User: The target is an antibiotic biosynthesis monooxygenase from Deinococcus psychrotolerans: MMSTSVFIRHVTQPGERETVHSIWERHMAPNITTNGDHEAYFYCFDDNNQDVIVVYQQYTNAESAASFLQTPAYLAYLQEVEPYLMGPAEVTAASPIWVKKTS

The starting nanobody, numbered sequentially along its chain, is: EVQLVESGGGLVQAGESLRLSCAASGSLFDLVAMGWYRQPPGKQREGVAAINTKGTTVYAESVKGRFAISKANAKNTVYLQMNSLRPEDTAVYYCKVYLLFAGYWGQGTQVTVSS

The predicted pose of the binder on its target:
Amino acid sequence: MMSTSVFIRHVTQPGERETVHSIWERHMAPNITTNGDHEAYFYCFDDNNQDVIVVYQQYTNAESAASFLQTPAYLAYLQEVEPYLMGPAEVTAASPIWVKKTS
Amino acid sequence: EVQLVESGGGLVQAGESLRLSCAASGSLFDLVAMGWYRQPPGKQREGVAAINTKGTTVYAESVKGRFAISKANAKNTVYLQMNSLRPEDTAVYYCKVYLLFAGYWGQGTQVTVSS
């Protein structure tokens, strides 16, 4: 079983980064918090571009990634957030081949 | 690579119905959901309806009870049944396909509702 990493870069409509964050926090954060198959999730603001969000997430496997994306919360998030995004996300799927453990 | 074919738009009178369809083909092994957005003249694109592979649906509040999204089993085709159309439903309607790590848009189809 190999973990699946996803790197995502969103560009928001000008001045809408906090709007996108608020939509994500309402729909996504509670479901991520309780999802045991999210091994890591970092929701970050780009420090050099006020309209850019970068996300790293890591799932236990590709099936668990697909299962999370099938939730009603994710679907509601996708529909609500779209008007505030500027074009498609840049998405890189990757396999983590070395992970620093923290205890 | 994913290809989308949208159809079913056109000009109708207020109160009439239209059915949009969107067929996706290509590399769809990780399909998550399909949906519809619309862009009214001079306005921001907005979500209309979406359906995931488990059949879960979401709708914009402005279309609940009038529009119904469905999908064809064994095909990657989504339909939007639009009933009781109003002039404010006039927009270019776009199909969107969500894969696990990517999204694809159709080219859009015009729906015009005259009073």

How does it sit?

Reply: It lies along the target's helical surface. CDR1 and CDR2 gather around target Q70 and L75, framework Y37 meets target L78, Q79 and E82, and CDR3 pairs K96 with target E82 while reaching a neighbouring strand at V91. All structures and binding changes here come from computation, not experiment. Each mutant is compared with the template, the best design so far.

User: What does T53Q+A102G do? CDR2's T53 hydrogen-bonds to target Q70, and CDR3's A102 has no steady contact.

Reply: Predicted affinity is much higher, and this becomes the template. Q53 keeps the backbone bond to target Q70 and packs against it, while binder V32 gains target Y74 and binder Y37 bonds to the target's Q79 backbone. Glycine may let CDR3 settle differently, but neither edit can be credited alone.

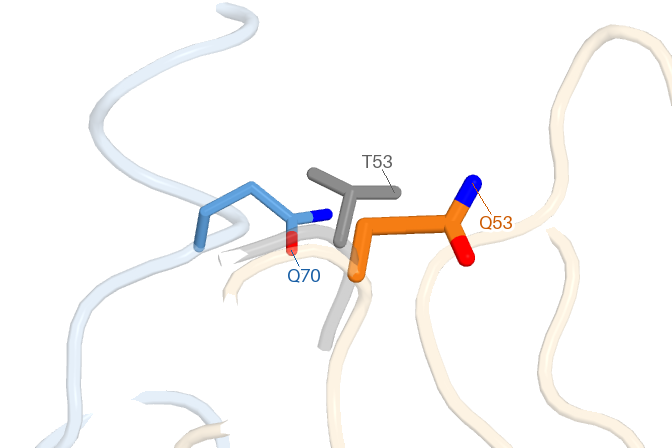
T53Q beside target Q70, with the old side chain gray, the new one orange and the target blue. Each close-up shows one of several predicted models, with close polar atoms joined by dashes; only those that persist from model to model count as bonds in the text.

User: And V32G+K54Y+F101I? CDR1's V32 touches target L69, Q70 and Y74, CDR2's K54 touches Q70, and CDR3's F101 touches V91.

Reply: The calculation strongly disfavors it and yields no reliable binding arrangement. Shrinking two hydrophobic side chains may remove needed anchors, though K54Y could also contribute.

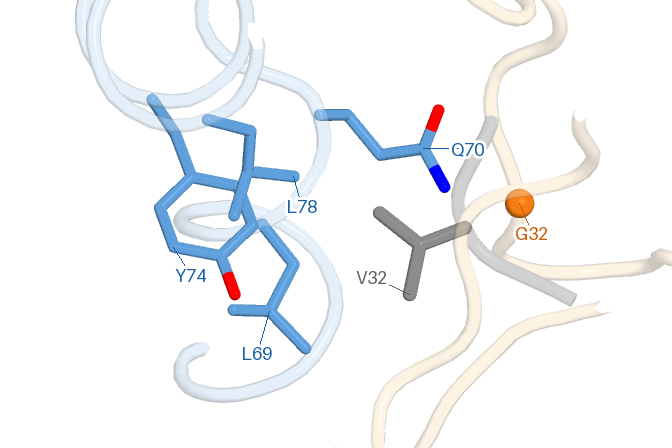
V32G with target L69, Q70, Y74 and L78.

User: In CDR3, Y98 rests on target L78 and G103 grazes target P88. What about Y98M+G103K?

Reply: That mutant comes out behind in the prediction. M98 still meets target L78, and K103 adds a salt bridge to target E82 and a bond to its G87 backbone. Losing the ring or the glycine's flexibility may outweigh those additions.

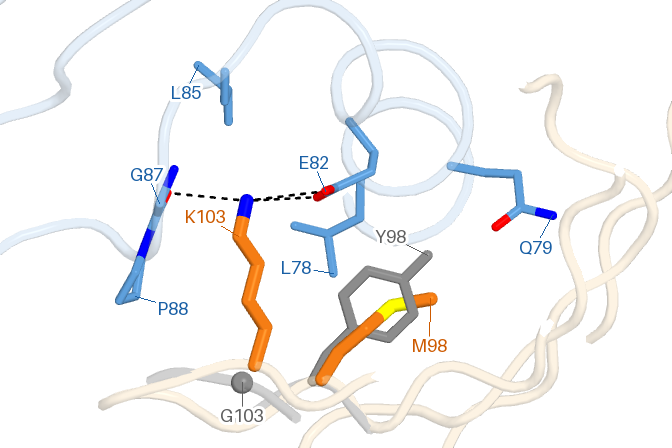
G103K and Y98M with target L78, E82, G87 and P88.

User: How does A33L+F101W fare? CDR1's A33 only brushes target L75, and F101 lies against target V91.

Reply: The modelled interaction gets much weaker, with no dependable placement of the binder. Both side chains grow, so crowding at either site is plausible.

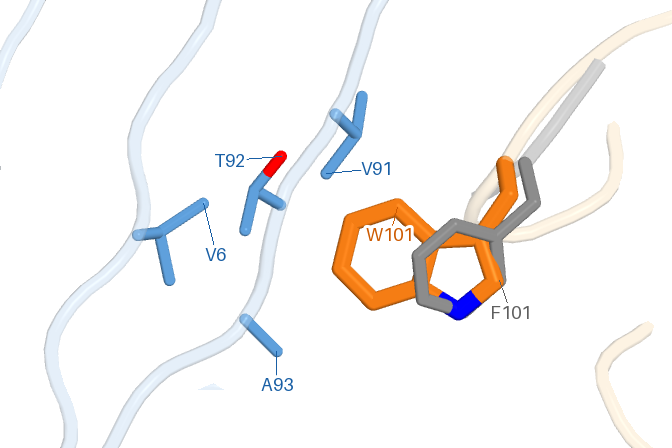
F101W laid onto the template's pose, with target V6, V91, T92 and A93.

User: What about T56N, where CDR2's threonine touches target P72 and L75?

Reply: It is favored by the calculation and joins the template. N56 keeps only the contact with target P72. A more polar side chain may suit this edge of the site, but the contacts don't explain the gain.

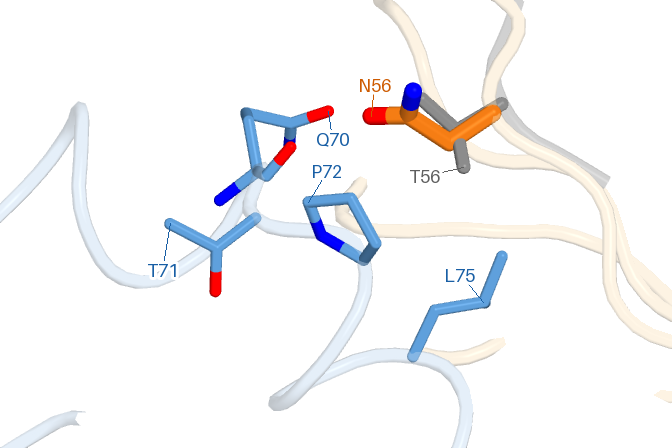
T56N with target Q70, T71, P72 and L75.

User: CDR1's L31 hardly reaches target Q70. What does L31F do?

Reply: Predicted affinity is lower. F31 is just as marginal a contact, so the ring seems to add bulk without finding a partner, though why that costs anything is unclear.

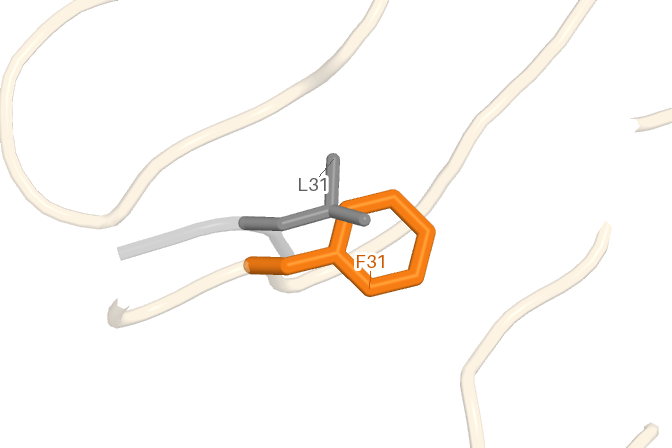
L31F, with no target residue near enough to be drawn.

User: And T57D+F101Y? CDR2's T57 skims target L75, and F101 sits on target V91.

Reply: The prediction is essentially unchanged, so the template stays. D57 remains peripheral and Y101 keeps target V91, suggesting that a similar ring serves equally well there.

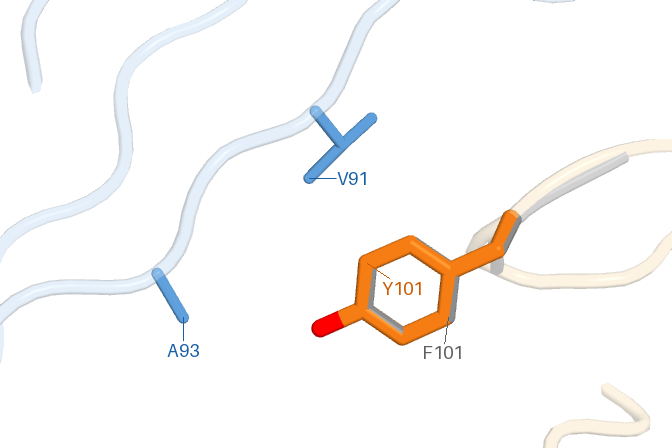
F101Y with target V91 and A93.

User: CDR2's A50 packs against target L75. How does A50V do?

Reply: It comes out far behind in the prediction. V50 also reaches target Q79, while binder Y37 loses its hold on that residue. Valine branches right beside the backbone, which may be awkward against this helix.

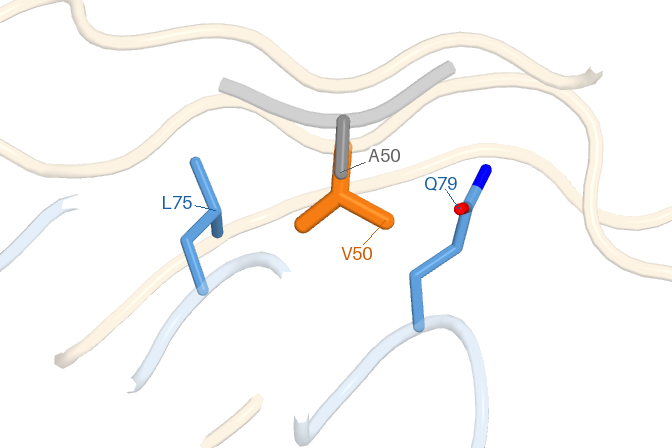
A50V with target L75 and Q79.

User: What about Y98L alone, replacing the tyrosine on target L78?

Reply: The modelled interaction weakens sharply. L98 still touches target L78, but binder Y37 loses its bond to the target's Q79 backbone. Hydrophobicity alone seems insufficient, and tyrosine's shape or hydroxyl probably matters.

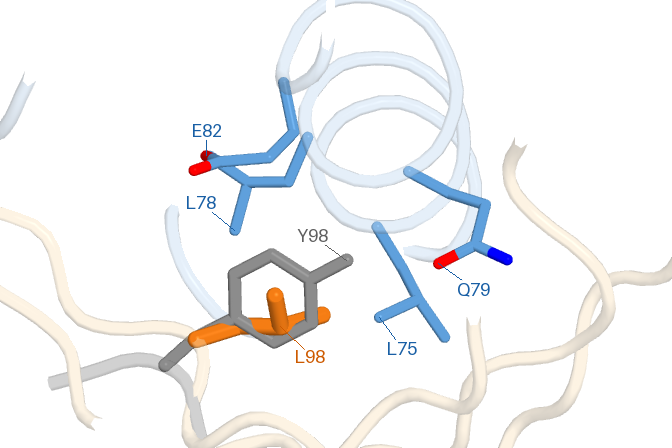
Y98L with target L75, L78, Q79 and E82.

User: And A50F, again at the alanine facing target L75?

Reply: This is heavily disfavored by the calculation. F50 touches target L75 and Q79, and binder Y98 gains a bond to the target's L78 backbone. The contacts show no obvious fault, but a rigid ring may fit poorly here.

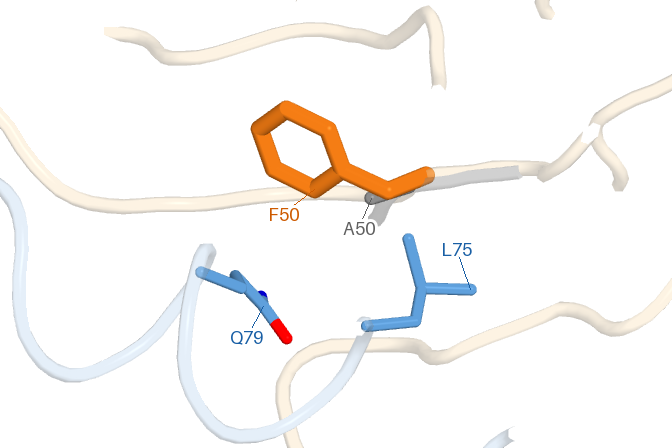
A50F with target L75 and Q79.

User: What does N52S+Y98W do? CDR2's N52 bonds to the target's Q70 backbone and touches L75, while Y98 covers target L78.

Reply: Predicted affinity is far lower. S52 still bonds to target Q70 but gives up the backbone bond and the L75 contact, while W98 stays on target L78. Serine may be too short, or tryptophan too large.

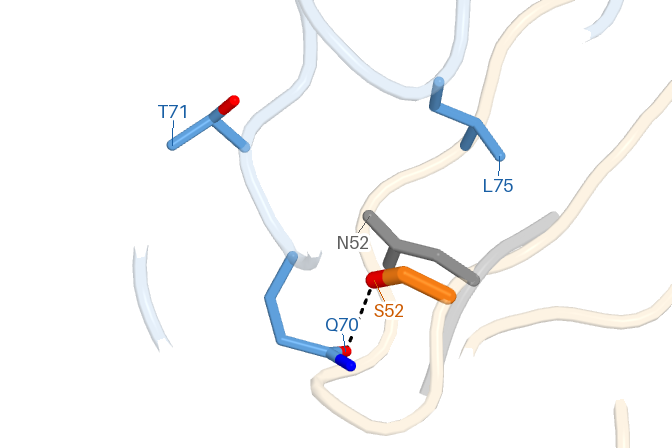
N52S with target Q70, T71 and L75.

User: How about V32Y+N56H? V32 packs on target L69 and Y74 and bonds to Q70 through its backbone, and N56 touches target P72.

Reply: The mutant falls behind in the prediction. H56 keeps target P72, and Y32 extends to target L78 but loses the Q70 bond. The larger side chain may displace CDR1, although the histidine could share the blame.

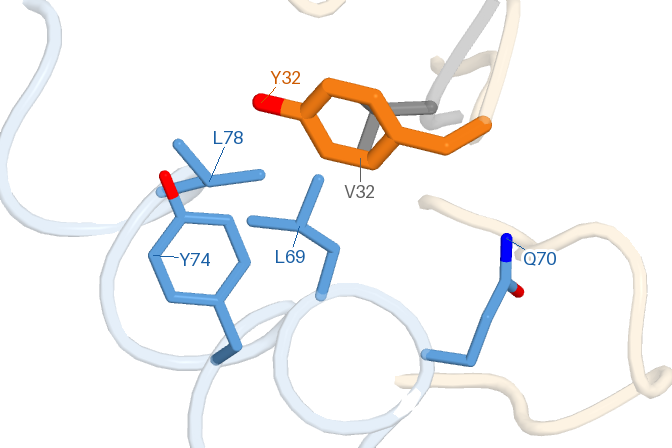
V32Y with target L69, Q70, Y74 and L78.

User: And N56L+Y98E, at the residues touching target P72 and L78, respectively?

Reply: The modelled interaction is much weaker. Both contacts persist, and binder R45 gains a salt bridge to target E82. Glutamate is probably a poor neighbour for the target's greasy L78 and acidic E82, though its effect isn't separated from that of N56L.

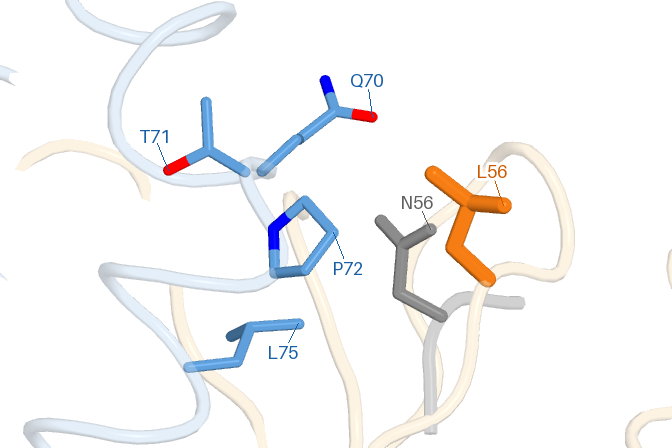
N56L with target Q70, T71, P72 and L75.

User: What about N52H+L100M? N52 meets target Q70 and L75, and CDR3's L100 meets target V91.

Reply: The calculation disfavors it by a wide margin and finds no trustworthy pose. Histidine may be unable to reproduce asparagine's bond to the target backbone, but methionine's part is unknown.

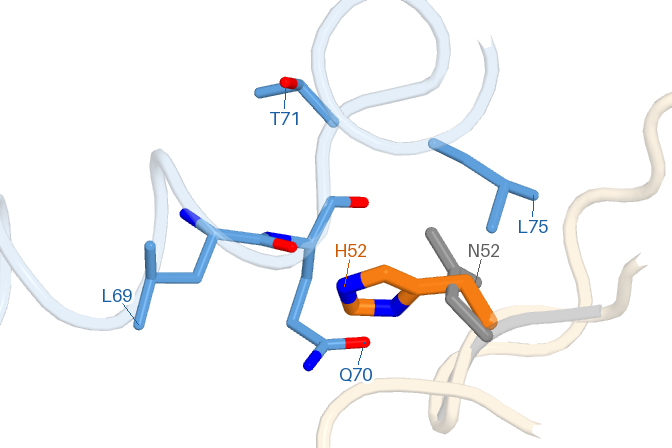
N52H laid onto the template's pose, with target L69, Q70, T71 and L75.

User: How does A50Y fare in place of the alanine on target L75?

Reply: Predicted affinity drops steeply. Y50 touches target L75 and Q79, and binder Y98 gains a bond to target E82. As with phenylalanine, the ring may be too bulky despite the added contacts.

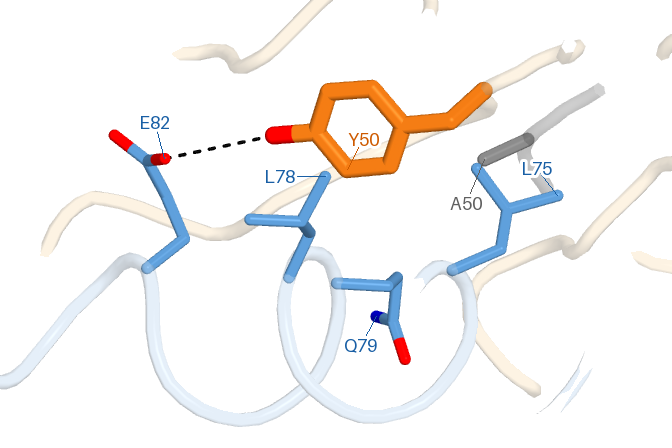
A50Y with target L75, L78, Q79 and E82.

User: And A50L+N56D+L100R? The old residues touch target L75, P72 and V91, respectively.

Reply: This mutant comes out ahead in the prediction and becomes the template. L50 spans target L75, L78 and Q79, D56 keeps P72, and R100 moves to L69. Binder Y98 bonds to target E82, while binder Y37 lets go of Q79. Leucine, flexible and branched farther out, may fit where valine and rings do not, but no mutant isolates it.

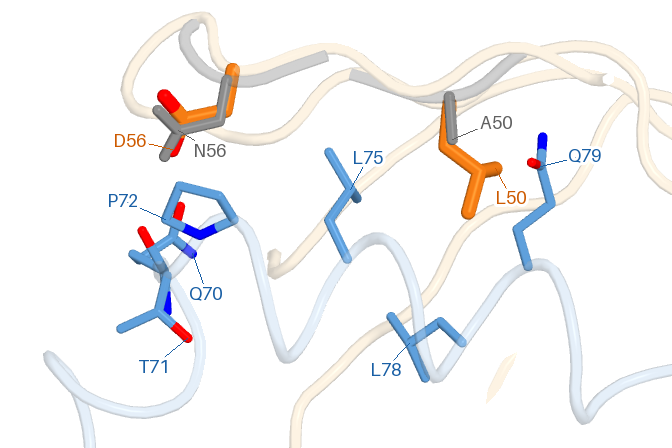
N56D and A50L with target Q70, P72, L75, L78 and Q79.

User: Which design is best overall?

Reply: The one carrying A50L+T53Q+T56D+L100R+A102G, which has a confidently modelled interface and much higher predicted affinity than the start: EVQLVESGGGLVQAGESLRLSCAASGSLFDLVAMGWYRQPPGKQREGVALINQKGDTVYAESVKGRFAISKANAKNTVYLQMNSLRPEDTAVYYCKVYLRFGGYWGQGTQVTVSS

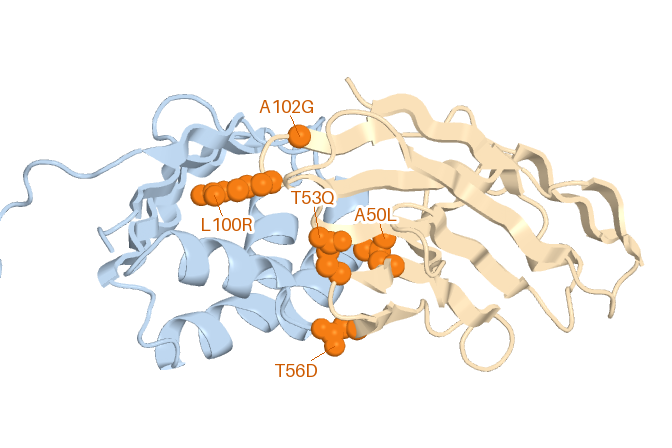
The final complex, with the target pale blue, the binder pale orange and the changed side chains as orange spheres.

User: What does this target want from a binder?

Reply: The predictions favor close-fitting cover of its helical surface. That means compact, hydrophobic V32 against target L69 and Y74, N52 and Q53 bonding to target Q70, and a small polar residue, N or D, at binder position 56 beside target P72. Binder Y37 and Y98 hold target L78, K96 pairs with target E82, and F or Y at binder position 101 covers target V91.

At binder position 50, facing target L75, they favor alanine, or leucine together with D56 and R100. They disfavor valine or aromatic rings there, phenylalanine at binder position 31, and every tested mutant that replaces Y98 or N52, although most of those carry another edit. Extra contacts, even salt bridges, do not by themselves raise predicted affinity.